Interviewer: One acidic residue stands out on this target, a glutamate in a surface loop. The target is a probable molybdenum cofactor guanylyltransferase from Weeksellaceae, and the binder is a nanobody.

Target sequence: MKTYILSGGKSSRMGTDKGLVLLHQKPLVSYLIETLQNIAQEIKIIAHEPGYLNFNLPVIQDYYPEKGPLGGIFTALRDAKSDCLVISVDTPFISANHFIKMMEAHQENQLTLAFSDTKMYPLFGIYPHQIITQVEKSIQQNKLKLMDFLDGNSYQKVDFNFSMLEKMNINTFEELKTAEKILENGN

Starting nanobody: DVQLVESGGGLVQAGGSLGLSCAASGTILSLGIVGWYRQAPGKQREMVATSFSGRYIYYADSAKGRFTISRDNAKNTVYLQMNSLKPEDTAVYYCNYERYSLDLGKTDYWGQGTQVTVSS

Residues are counted sequentially along each chain, not by an antibody scheme, so the glutamate is the target's E49. What meets it at the start?

Designer: Three CDR3 residues of the binder. Y100 packs against E49 and hydrogen-bonds to it, K106 forms a salt bridge with it, and E98 brings a like charge close. Elsewhere, F52 in CDR2 packs on the target's L20, L22, P27, N54 and F55, while L102 in CDR3 covers V21, N171, T172 and L176. Structures and outcomes here are all computed; nothing has been measured.

Interviewer: The first variant joins L31Y in CDR1 with L102F and G105H in CDR3. How does it fare?

Designer: It comes out behind in the prediction, so the start remains the parent. L102 has solid packing to lose, whereas L31 only grazes the target's L22, and G105 its M14 and T16. The variant has no clear predicted pose, perhaps because the bulkier side chains fit poorly, though the three can't be separated.

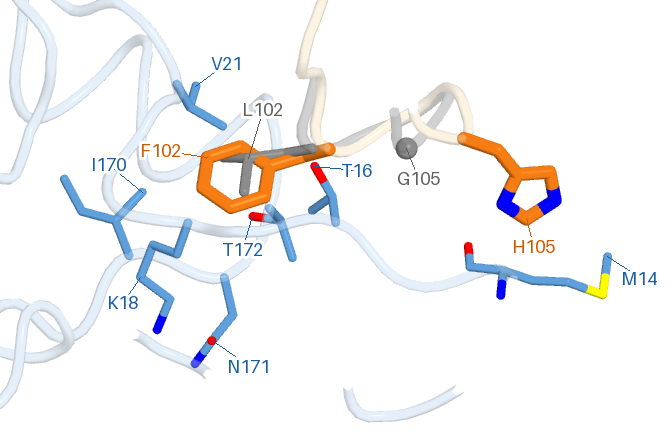
L102F and G105H, with the old side chains gray, the new ones orange and target residues including M14, V21 and N171 in blue. In every panel, a dashed line is a polar contact in that particular model; the text goes by what most predictions agree on, which may be fewer bonds.

Interviewer: Next is R55K, alone in CDR2. One positive charge replaces another. Does that matter?

Designer: It is predicted to improve binding, and K55 joins the parent. R55 has a salt bridge with the target's E34 but also sits near K26, which is positive too. K55 keeps the salt bridge, and the close approach to K26 is gone. Easing that repulsion is a plausible reason, and here the substitution stands alone.

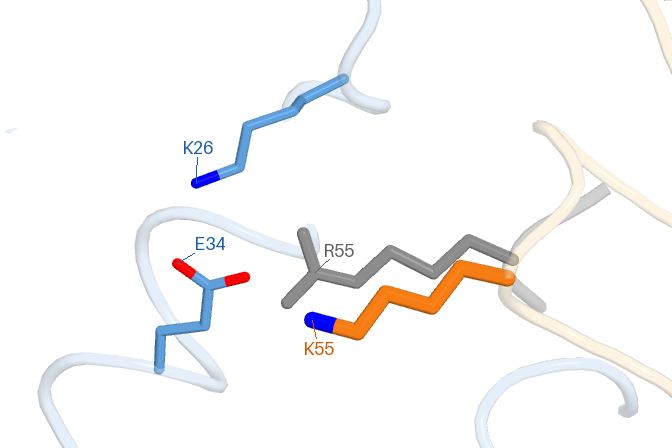
R55K beside the target's K26 and E34.

Interviewer: Then S53K+I57F+Y58P, all in CDR2?

Designer: Predicted affinity falls sharply, and the parent stays. Y58 packs on the target's L53 and N54; S53 and I57 make only light contacts, S53 with Q25 and P27, I57 with N54 and N56. The model finds no dependable pose for the trio. Proline lacks tyrosine's aromatic ring, which may contribute, but the blame can't be divided.

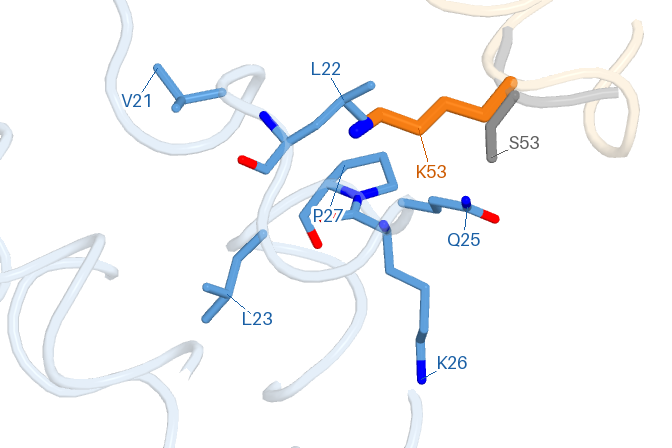
S53K, laid onto the earlier design's pose, near the target's Q25, K26 and P27.

Interviewer: What about I57W+Y58F in CDR2 with L104F in CDR3? Position 58 stays aromatic this time.

Designer: This variant is also far behind in the prediction, and it isn't carried forward. Y58's packing on L53 and N54 is the main contact at stake, since I57 and L104 touch the target only lightly, L104 at M14. The predicted placement is lost, and the old contacts don't say which substitution is responsible.

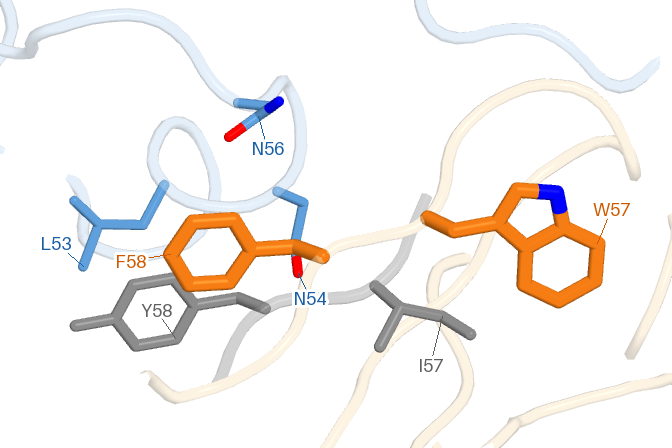
I57W and Y58F near the target's L53, N54 and N56.

Interviewer: Now back to E49, with E98I+Y100F+L104E in CDR3. One acid leaves, another arrives, and a tyrosine loses its hydroxyl.

Designer: Predicted affinity rises, and all three substitutions enter the parent. I98 has no steady target contact, but the like charge beside E49 is gone, which probably helps. F100 gives up the hydrogen bond to E49 yet still packs on D17, L20, V21 and E49. E104 drops L104's faint touch on M14, and the unchanged L102 packs more on N171. The shares of the gain are unknown.

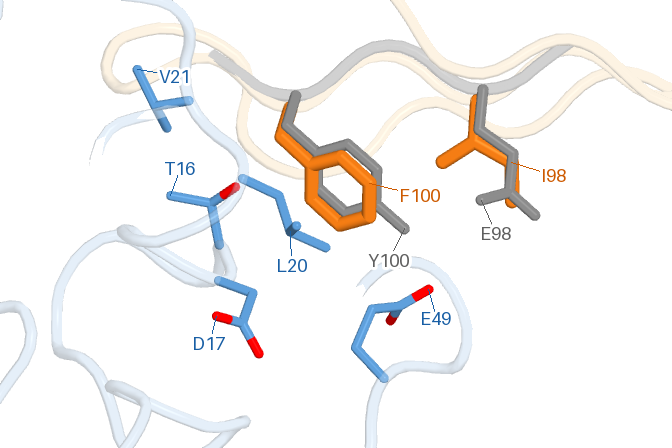
E98I and Y100F around the target's D17, L20, V21 and E49.

Interviewer: I28D+I33L in CDR1 and Y56F in CDR2 come next. Is losing another hydroxyl costly?

Designer: Not in this combination: the variant is predicted to improve binding and becomes the parent. F56 keeps Y56's packing on P27, S30, N54 and F55, and its backbone now hydrogen-bonds to N54. T50's backbone also bonds to N54, and S53's side chain to the backbone of Q25. In exchange, L33 touches G51 and N54 more lightly than I33 packed on G51, and F100 loses D17. Position 28 has no steady contact either way. The added hydrogen bonds may explain the gain, but no single substitution can claim it.

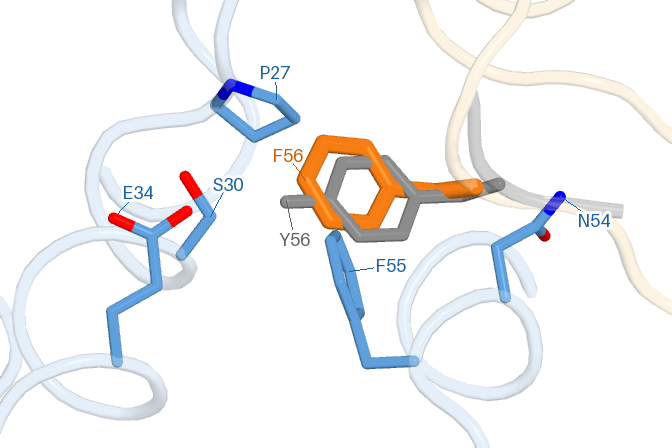
Y56F near the target's P27, S30, N54 and F55.

Interviewer: D108E, in CDR3, keeps the charge and lengthens the side chain. Any effect?

Designer: Predicted affinity is essentially unchanged, and the parent keeps D108. Neither version has a steady target contact, which fits so small an effect.

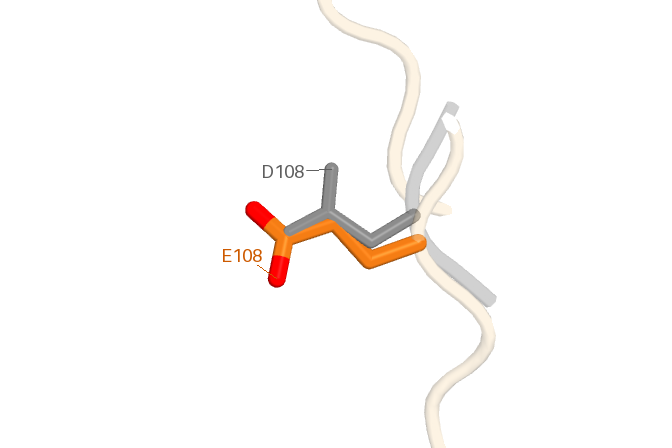
D108E, with no target residue close enough to be drawn.

Interviewer: How about L33V in CDR1, F52W in CDR2 and L102V in CDR3? All three stay hydrophobic.

Designer: The variant is predicted to impair binding badly, and the parent stands. F52 and L102 both sit at the heart of the interface: F52 on L20, L22, P27, N54 and F55, L102 on V21, N171, T172 and L176. With all three changed, the model can't place the binder reliably. Altered size at two packed positions is a likely factor, though the variant doesn't isolate either.

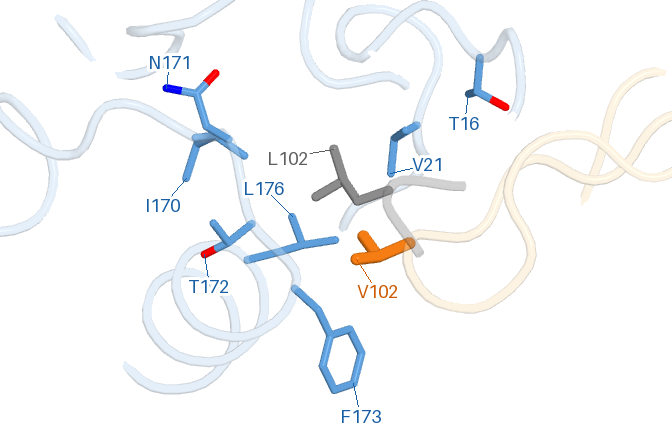
L102V near the target's V21, N171, T172 and L176.

Interviewer: S53G+F56T trims two CDR2 side chains. What follows?

Designer: Predicted affinity drops steeply, so neither is kept. Glycine has no side chain to make S53's hydrogen bond to the backbone of Q25, and threonine has no ring to replace F56's packing on P27, S30, N54 and F55. Those losses probably matter together, and the predicted pose becomes unreliable.

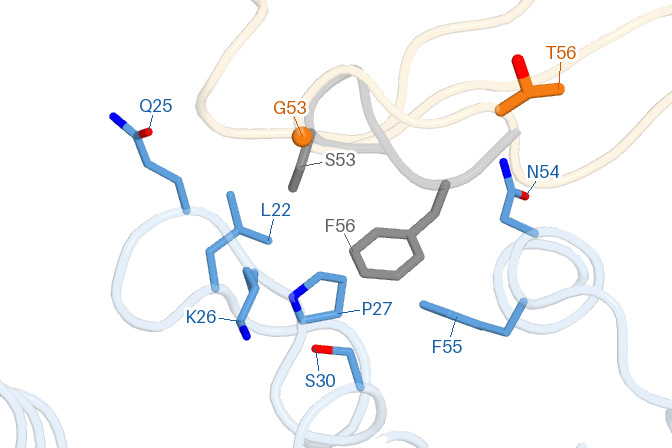
S53G and F56T, laid onto the earlier design's pose, near the target's Q25, P27, N54 and F55.

Interviewer: Then F52T+K55R in CDR2 with K106N in CDR3?

Designer: It falls far behind in the prediction, leaving the parent as it was. F52 loses its aromatic ring, and K106 loses the positive charge that pairs with E49. K55 by now only brushes E34, so it has less to lose. The small, polar threonine is a poor match for F52's largely hydrophobic surroundings, but the asparagine may be as much to blame.

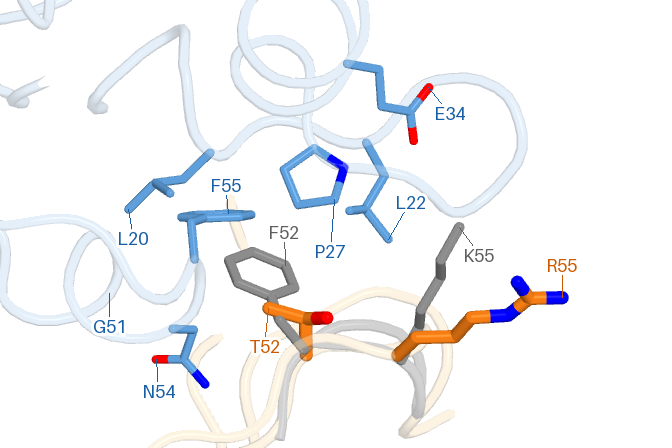
F52T and K55R, laid onto the earlier design's pose, near the target's L20, L22, P27 and E34.

Interviewer: F52R+Y58R in CDR2 and L102S in CDR3 make a bolder change. Does arginine find partners?

Designer: None that can be trusted: predicted binding is severely weakened, and the parent remains. F52 and L102 lie against hydrophobic target residues, and Y58 packs on L53 and N54. Putting charge or a small polar group there likely sacrifices packing, though the three effects can't be told apart.

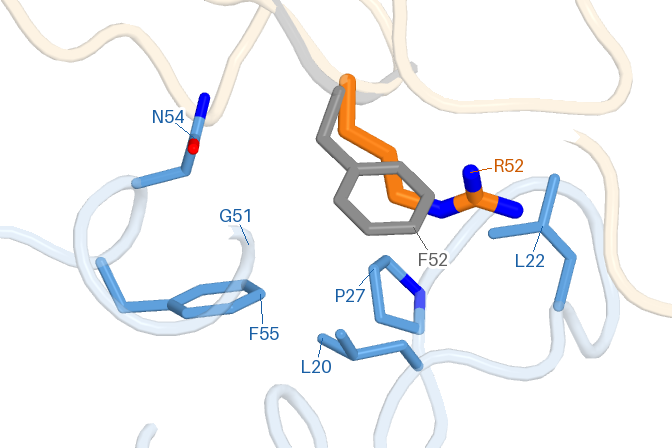
F52R, laid onto the earlier design's pose, near the target's L20, L22, P27 and F55.

Interviewer: T107N is a single substitution in CDR3. Is it a quiet position?

Designer: Not according to the prediction, where affinity falls heavily; T107 stays. Yet T107 has no steady contact with the target, so the contacts don't explain the result. Only the sensitivity itself can be read from it.

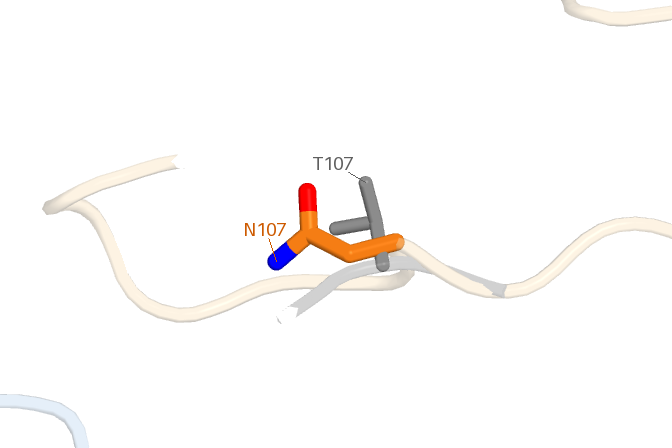
T107N, laid onto the earlier design's pose, with no target residue close enough to be drawn.

Interviewer: Y58F in CDR2 joins L102W+D103F in CDR3. Do larger rings gain more surface?

Designer: They do, but the variant still comes out behind, so the parent is unchanged. F58 keeps the packing on L53 and N54. W102 gives up V21 but reaches K18, I170 and F173 while holding N171, T172 and L176, and F103 packs on F173. The contacts alone don't explain the predicted loss; wider contact is evidently no guarantee.

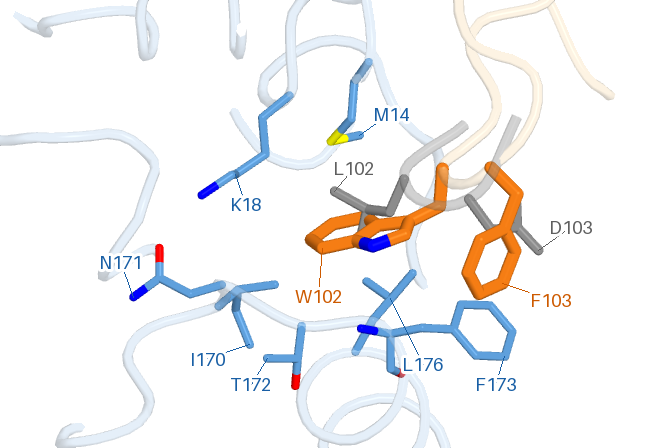
L102W and D103F near the target's K18, I170, N171 and F173.

Interviewer: What of L33H in CDR1, S51H in CDR2 and F100M in CDR3?

Designer: Predicted affinity falls by a wide margin, and none is carried forward. F100 packs on L20, V21 and E49, while L33 and S51 touch the target only lightly. Methionine is hydrophobic but not aromatic, which may weaken that packing; the two histidines could matter as well.

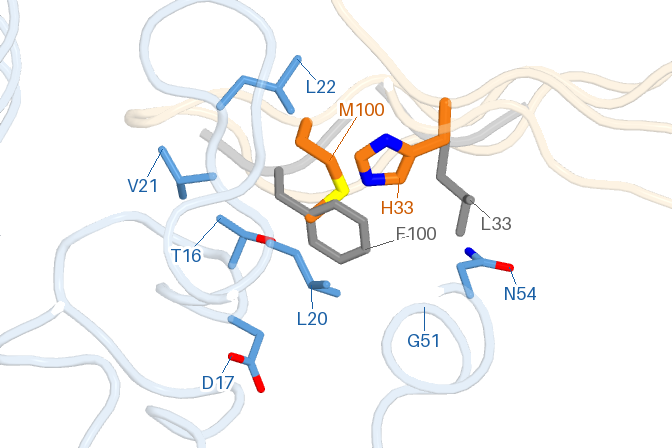
L33H and F100M near the target's L20, V21, E49's neighbouring surface and N54.

Interviewer: And G54D in CDR2 with F100Y in CDR3, which restores the original tyrosine?

Designer: The pair is predicted to improve binding and becomes the parent. Y100 keeps the packing on L20, V21 and E49 and regains the hydrogen bond to E49, a reasonable source of the gain. D54 makes no steady contact, but its share is unknown. M47 now packs on L53, and Y58's backbone bonds to N54, while the backbone bonds from T50 and F56 to N54 and the S53 bond to Q25 disappear.

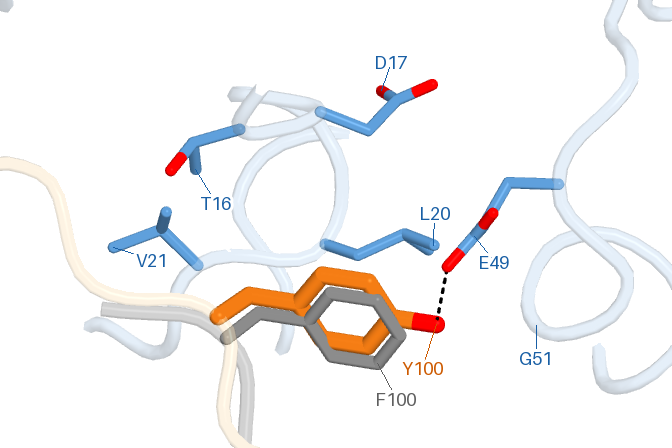
F100Y near the target's D17, L20, V21 and E49.

Interviewer: So where does the design end up?

Designer: This last parent is the best overall, and its predicted affinity is far above the start's. It carries I28D, I33L, G54D, R55K, Y56F, E98I and L104E.

Final nanobody: DVQLVESGGGLVQAGGSLGLSCAASGTDLSLGLVGWYRQAPGKQREMVATSFSDKFIYYADSAKGRFTISRDNAKNTVYLQMNSLKPEDTAVYYCNYIRYSLDEGKTDYWGQGTQVTVSS

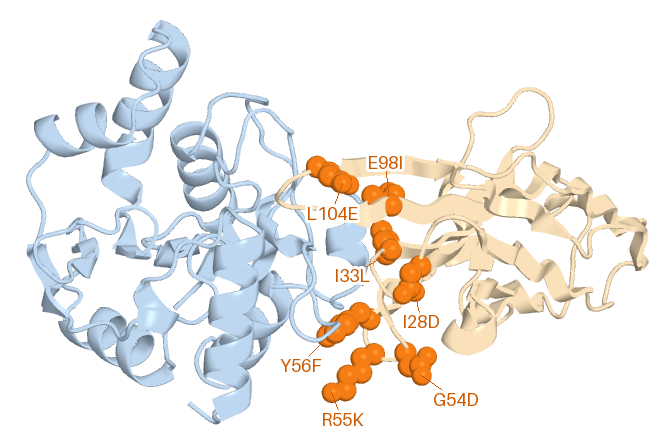
The whole final complex, with the target pale blue, the binder pale orange and the side chains that differ from the start shown as orange spheres.

Interviewer: What does this target want from a binder?

Designer: Around E49, the predictions favor an aromatic residue at 100, ideally tyrosine, and a lysine at 106. A nearby acid such as E98 looks best avoided, though its removal was tested only alongside other substitutions. Against L20, L22, P27 and F55, they favor phenylalanine at 52; tryptophan, threonine and arginine all appear in variants that fall far behind. An aromatic residue also suits 56, and tyrosine remains the choice at 58.

Leucine at 102 suits the patch formed by V21, N171, T172 and L176. Larger and smaller replacements all come out behind, always in company. At 55, lysine beats arginine in a clean comparison. T107 is best left alone, for reasons the contacts don't show, while D108 tolerates glutamate. Above all, the predictions favor side chains that fit over side chains that merely touch more.